Engineer: A phenylalanine on one helix of our target, a thioredoxin-dependent peroxiredoxin from Bacillota, meets both helices of this minibinder.

The target sequence is: MNNLKEFLNEEYYDKYKGKNLVVYIYPKDNTSGCTIEADGFSEVYDEFQKLNTEVVGISKDSEKTHENFRKKQGLKQELISDPERIFLNNFGCVYKGKMYGKEVTKTERSTFVFDKDMNLVKEFRKVKPDENPQEVLDFVRENLND

The starting binder is: SEEELMEASHRERNANFILAIFTLLRMRRSGGEERERLRGLLDVYLARGQQAHARYMARKRRRQ

Modelled complex:
């Protein structure tokens, strides 16, 4: 149970094997911080590709909202729709906060880095949207330069 | 050991998670029979990931 190849469909494994993966979690499309973060990852997307690293963003927004956001901002990375918070919960990025005295469900802005063998090698938590894309690129460049 | 089993469950969860992500990305570029096949794979990966997460959390609690 320790070899990811045992869980992968052979075709799928062959397509994506040997790539690092950056997954960034953000609260909502078309907000100021989320736009800054998405633009930042897009600006350095080609640098990630040179490092054999794929970048994806995940939020609870619909596929349609993501498509509109990607087109509006000219984003290079893919955005994954997680409206039921399946991925967000599995990454531990959901927490309870308060808004006007009432409990609301919130998303912790985070970024996860997986190596080419699909091991989680770094977690960035409570990230600053304007700083995170570069700090993640620096990490990958310094630690995952194969 | 129990630690090894817990870490294996953690890796299994993460692997299925990544597979689900790549499956969704591939589905965006597919249609017809291929898209339906990929939807089936997505369902499998999500179920396996959820089950692995439950095992990881159960083992983590037992260590505490």
């Amino acid at each position: 149970m320790n070899n990811l190849k045992e869980f992968l469909n052979e075709e799928y494994y062959d397509k994506y094997k040997g790539k690092n993966l950056v997954v960034y979690i953000y609260p909502k499309d078309n907000t100021s911080g989320c736009t800054i973060e998405a633009d930042g990852f897009s600006e350095v997307y080609d640098e990630f590709q040179k490092l054999n690293t794929e970048v994806v963003g995940i939020s609870k927004d619909s596929e349609k909202t993501h498509e509109n956001f990607r087109k509006k901002q000219g984003l290079k990375q893919e955005l994954i729709s997680d409206p039921e918070r399946i991925f967000l919960n599995n990454f531990g990025c959901v927490y309870k906060g308060k808004m006007y005295g009432k409990e609301v469900t919130k998303t912790e802005r985070s970024t996860f880095v997986f190596d080419k063998d699909m091991n989680l090698v770094k977690e960035f938590r409570k990230v600053k949207p304007d700083e995170n894309p570069q700090e993640v690129l620096d990490f990958v460049r310094e630690n995952l330069n194969d | 050991s129990e630690e090894e089993l817990m870490e294996a469950s953690h890796r299994e969860r993460n692997a299925n998670f990544i597979l689900a992500i790549f499956t969704l990305l591939r589905m965006r570029r597919s249609g017809g029979e291929e898209r339906e096949r990929l939807r089936g794979l997505l369902d499998v990966y999500l179920a396996r990931g959820q089950q692995a997460h439950a095992r990881y959390m159960a083992r983590k609690r037992r260590r505490q």

Analyst: That is the target's Phe87. All structures and outcomes here are computed from predicted complexes, not measured.

Engineer: What about arginine in place of the binder's Phe17, which rests against target Ile86, Phe87 and Asn90?

Analyst: It is expected to hurt, so the start remains the running best. No reliable binding arrangement emerges, perhaps because a charge suits this largely nonpolar patch poorly.

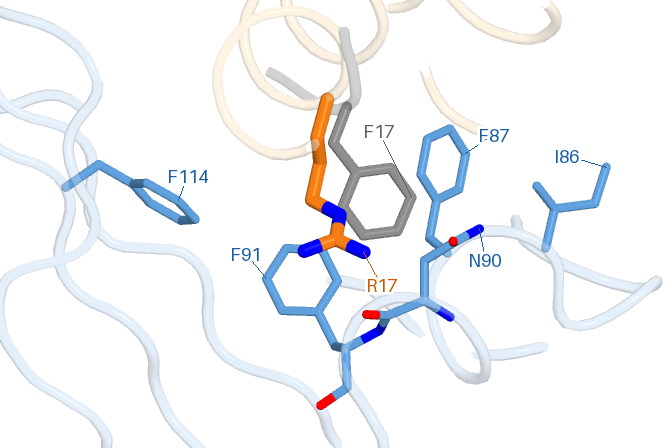
Arginine (orange) in place of Phe17 (gray), overlaid on the earlier pose near target Ile86, Phe87 and Asn90 (blue). Throughout, dashed lines are the polar contacts of just the one model drawn; some don't hold up in repeat predictions, and the text doesn't count them.

Engineer: And isoleucine in place of Leu24, which touches target Ile80 and Phe87?

Analyst: A large predicted gain makes this candidate the running best. Ile24 keeps both partners, while binder Ala15 gains target Leu8 and binder Phe22 and Thr23 lose hydrogen bonds to target Tyr12. Branching nearer the backbone may fit better, but the contacts don't explain so large a change.

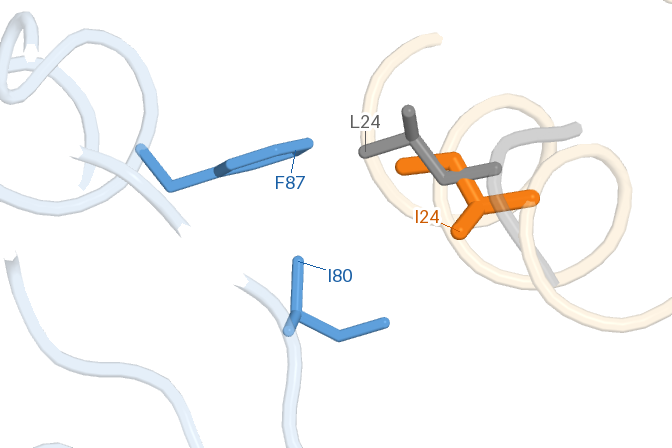
Isoleucine in place of Leu24, beside target Ile80 and Phe87.

Engineer: How about tryptophan in place of Phe17, against target Ile86, Phe87 and Asn90?

Analyst: Predicted affinity is far lower, and the binder's placement becomes uncertain. Taken with arginine, this suggests a space suited to a nonpolar ring of phenylalanine's size.

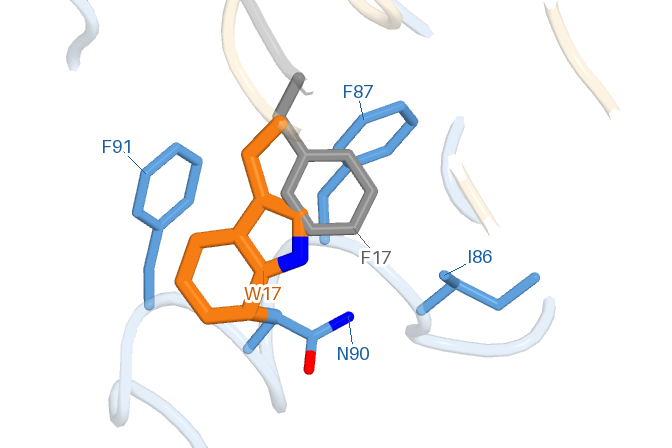
Tryptophan in place of Phe17, with target Ile86, Phe87 and Asn90.

Engineer: On the binder's second helix, His53 touches and hydrogen-bonds to target Asn90. What does methionine in place of His53 do?

Analyst: Predicted affinity is about the same, so histidine stays. Methionine lies against target Asn89 and Asn90, possibly trading the bond for packing, while binder Gln50 loses target Ile86.

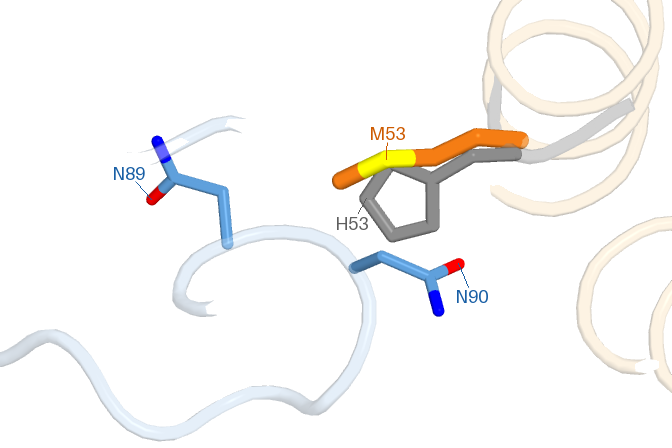
Methionine in place of His53, near target Asn89 and Asn90.

Engineer: Suppose we pair leucine in place of His10, which grazes target Leu120, with leucine in place of His53, the partner of target Asn90.

Analyst: The pair is computed to be neutral and isn't kept. Leu10 finds no lasting contact and Leu53 still touches Asn90, so neither histidine seems essential.

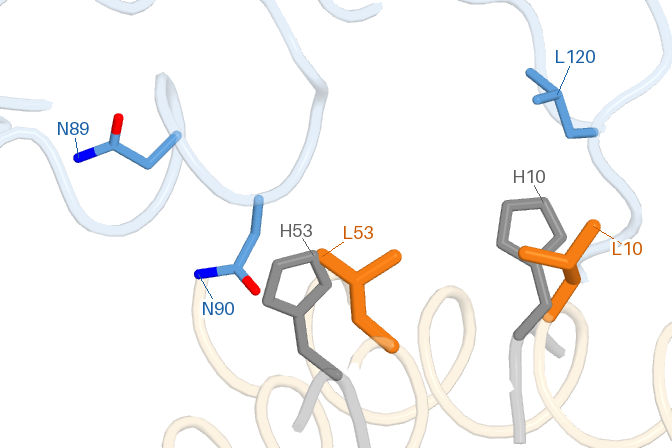
Leucines in place of His10 and His53, with target Asn89, Asn90 and Leu120.

Engineer: And glutamine in place of His53, at that same bond to target Asn90?

Analyst: No real change is expected. Glutamine only brushes Asn90, which suggests the bond contributes little.

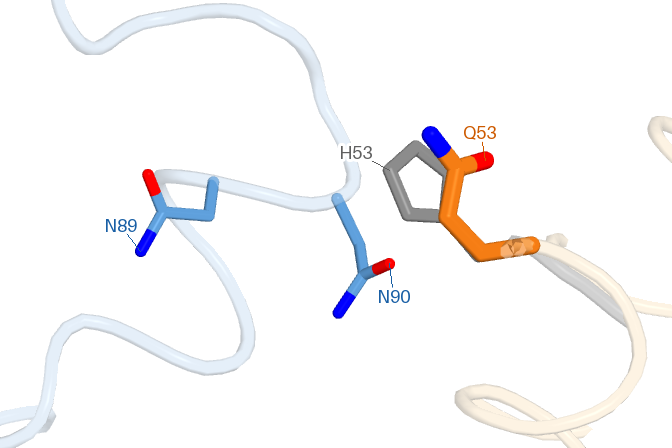
Glutamine in place of His53, beside target Asn89 and Asn90.

Engineer: What about arginine in place of Ala15, which touches target Leu4 and Leu8, plus valine in place of Ile18, which touches target Leu21, Phe114 and Met118?

Analyst: Together they are expected to help, and both join the running best. Arg15 hydrogen-bonds to target Tyr13, Asn119 and the Asp117 backbone, while Val18 keeps isoleucine's partners. The long polar side chain may supply the gain, but neighboring contacts also shift, and neither mutation appears alone.

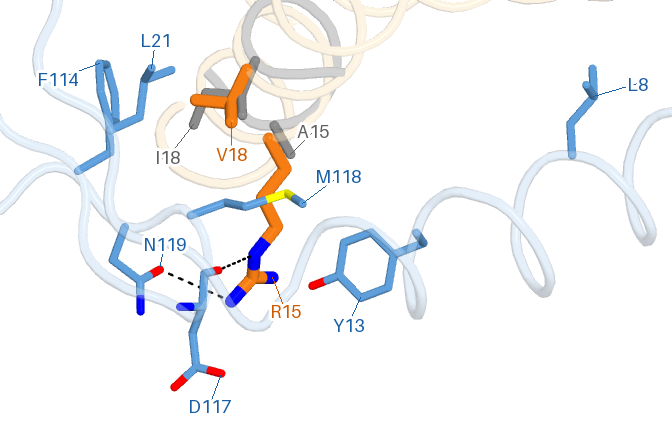
Arginine in place of Ala15 and valine in place of Ile18, with target Tyr13, Leu21, Phe114, Met118 and Asn119.

Engineer: Binder Arg26 sits near another positive charge, target Lys15. How does tryptophan in place of Arg26 fare?

Analyst: It is computed to be strongly unfavorable. The ring contacts target Tyr12, Lys15 and Tyr16, but binder Phe22 loses target Glu54. Its bulk may disturb the neighboring fit despite the added contacts.

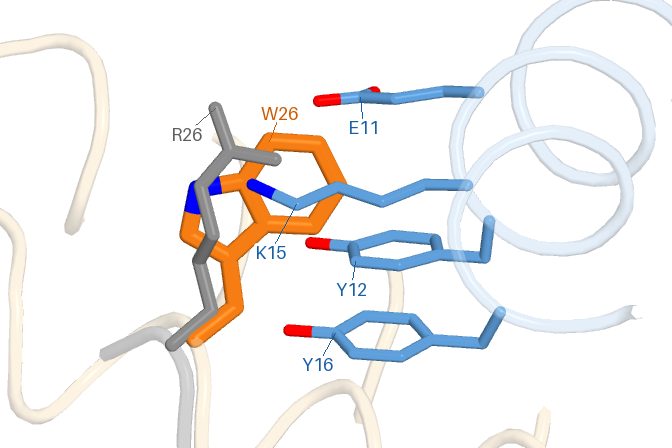
Tryptophan in place of Arg26, near target Tyr12, Lys15 and Tyr16.

Engineer: And leucine in place of Phe22, whose ring meets target Tyr16, Lys19, Leu21 and Glu54?

Analyst: That is a predicted loss. Leucine keeps only Tyr16, which binder Arg26 now also touches. The smaller side chain probably cannot span the surface the ring covers.

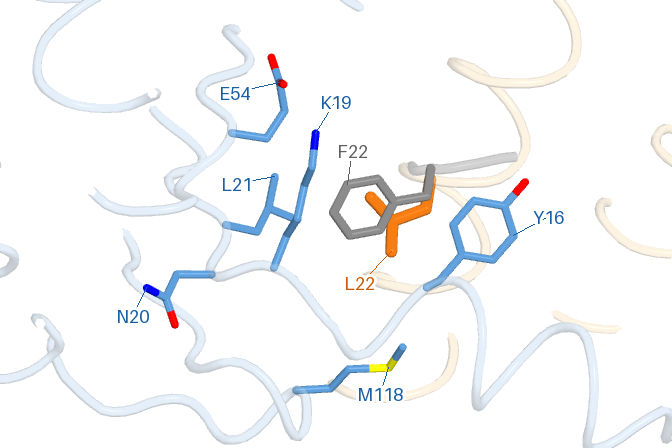
Leucine in place of Phe22, with target Tyr16, Lys19, Leu21 and Glu54.

Engineer: What about serine in place of Arg13, which hydrogen-bonds to the backbone of target Asn90?

Analyst: Predicted affinity is higher, giving a new running best. Ser13 bonds to the Asn90 side chain, and binder Phe22 gains a backbone hydrogen bond to target Tyr16. A short polar residue may let the helix settle more comfortably.

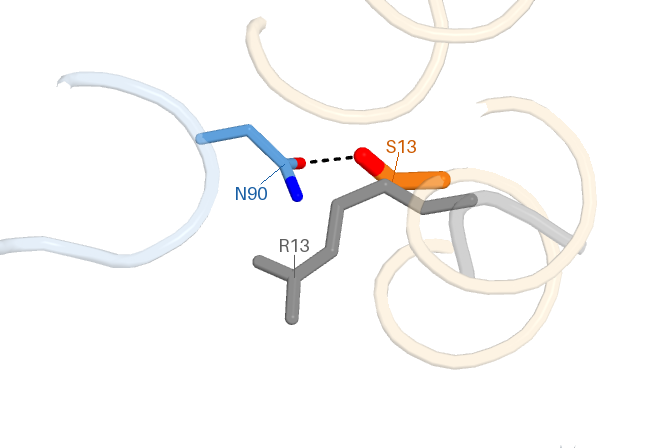
Serine in place of Arg13, beside target Asn90.

Engineer: Consider tryptophan in place of Ile21, which contacts target Leu21, Val56, Ile80 and Phe87, with arginine in place of Phe22, which contacts target Tyr16, Leu21 and Glu54.

Analyst: The predicted loss is large, and no dependable complex emerges. Crowding a nonpolar pocket and putting a charge beside it could each be responsible.

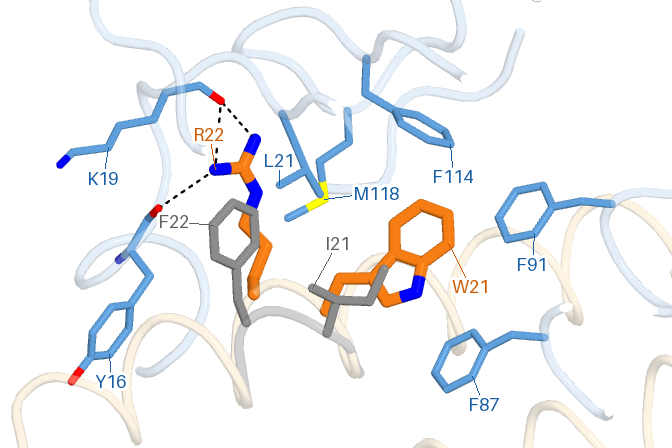
Tryptophan in place of Ile21 and arginine in place of Phe22, with target Tyr16, Leu21 and Phe87.

Engineer: Binder His53 now bonds to target Asn90 and the Asn89 backbone. What does glutamine in place of His53 do in this setting?

Analyst: Predicted affinity holds about level, and histidine stays. Glutamine touches Asn90 without either bond, again suggesting they are dispensable.

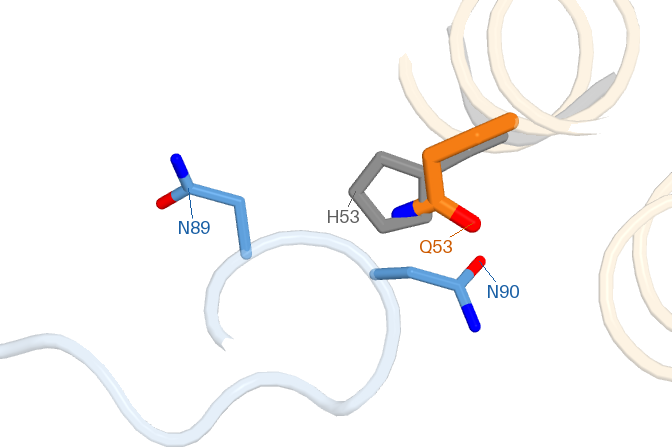
Glutamine in place of His53, near target Asn89 and Asn90.

Engineer: Binder Arg28 forms salt bridges with target Glu63 and Glu78 and bonds to the Leu79 backbone. What about lysine in place of Arg28, plus glutamate in place of His53, beside those target asparagines?

Analyst: This candidate is expected to hurt. Lys28 keeps the Glu63 bridge and Leu79 bond but merely touches Glu78, while Glu53 touches Asn90 without hydrogen bonds. Arginine's broad charged tip may serve both acids better, though Glu53 could share the blame.

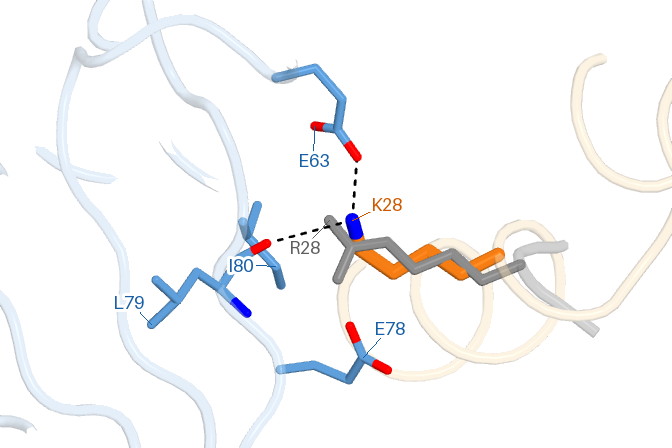
Lysine in place of Arg28, with target Glu63, Glu78 and Leu79.

Engineer: And leucine in place of Asn14, which lies against target Phe114?

Analyst: It is computed to be neutral and isn't kept. Leucine adds target Phe91 and Leu120, but the binder loses contacts with target Tyr12, Tyr13 and Tyr16 elsewhere, which may cancel the benefit.

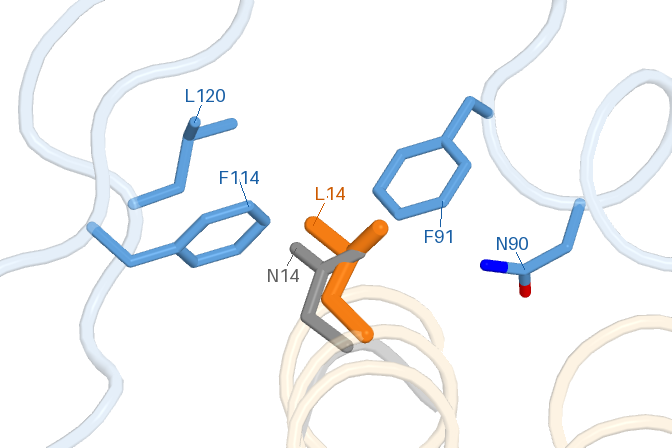
Leucine in place of Asn14, near target Phe91, Phe114 and Leu120.

Engineer: How about lysine in place of Ile21 with valine in place of Ile24? Both isoleucines touch target Ile80 and Phe87, and Ile21 also reaches target Leu21 and Val56.

Analyst: Predicted affinity is much lower, with no trustworthy placement of the binder. Burying lysine's charge is a likely cause, although the smaller valine may also loosen the packing.

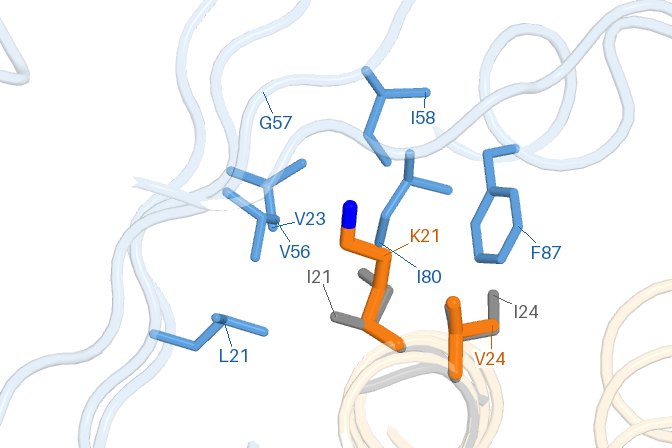
Lysine in place of Ile21 and valine in place of Ile24, overlaid on the earlier pose near target Val56, Ile80 and Phe87.

Engineer: And aspartate in place of Arg26, which now touches target Tyr16 while still near target Lys15?

Analyst: Little change is expected, so arginine stays. Aspartate forms a salt bridge with Lys15 and hydrogen bonds to target Tyr12 and Tyr16. The cost of shedding water from these groups may offset their pairing.

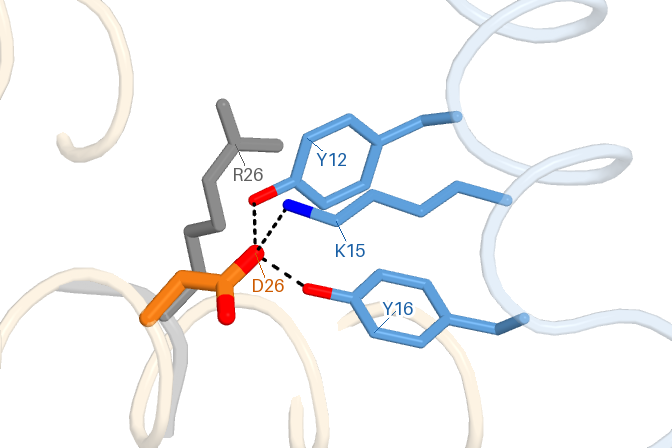
Aspartate in place of Arg26, with target Tyr12, Lys15 and Tyr16.

Engineer: Which candidate is best overall?

Analyst: The binder carrying Ser13, Arg15, Val18 and Ile24, a large predicted gain over the start, with a confidently modelled interface.

Its sequence is: SEEELMEASHRESNRNFVLAIFTILRMRRSGGEERERLRGLLDVYLARGQQAHARYMARKRRRQ

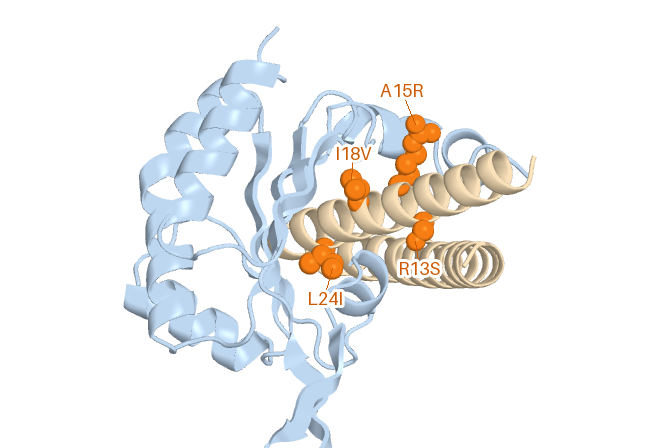
The whole final complex, with the target pale blue, the binder pale orange and side chains that differ from the start as orange spheres.

Engineer: So what does this target want from a binder?

Analyst: The predictions favor a closely fitted nonpolar face on the binder's first helix. Phe17, Ile21 and Ile24 gather around target Phe87, with isoleucine much preferred to leucine at position 24. Binder Val18 covers target Leu21, Phe114 and Met118, and the ring of binder Phe22 spans target Tyr16, Leu21 and Glu54.

Around that core, they favor polar side chains of suitable reach: a short Ser13 for target Asn90, a long Arg15 for target Asn119, and Arg28 for target Glu63 and Glu78. The evidence for both arginines and Val18 comes only from paired mutations. Binder positions 10, 14 and 53 look more tolerant.

The predictions argue against arginine or tryptophan at binder position 17, leucine at 22, tryptophan at 26 and probably bulk or charge at 21. Extra contacts alone don't ensure higher predicted affinity, and preserving the core's fit appears to matter more.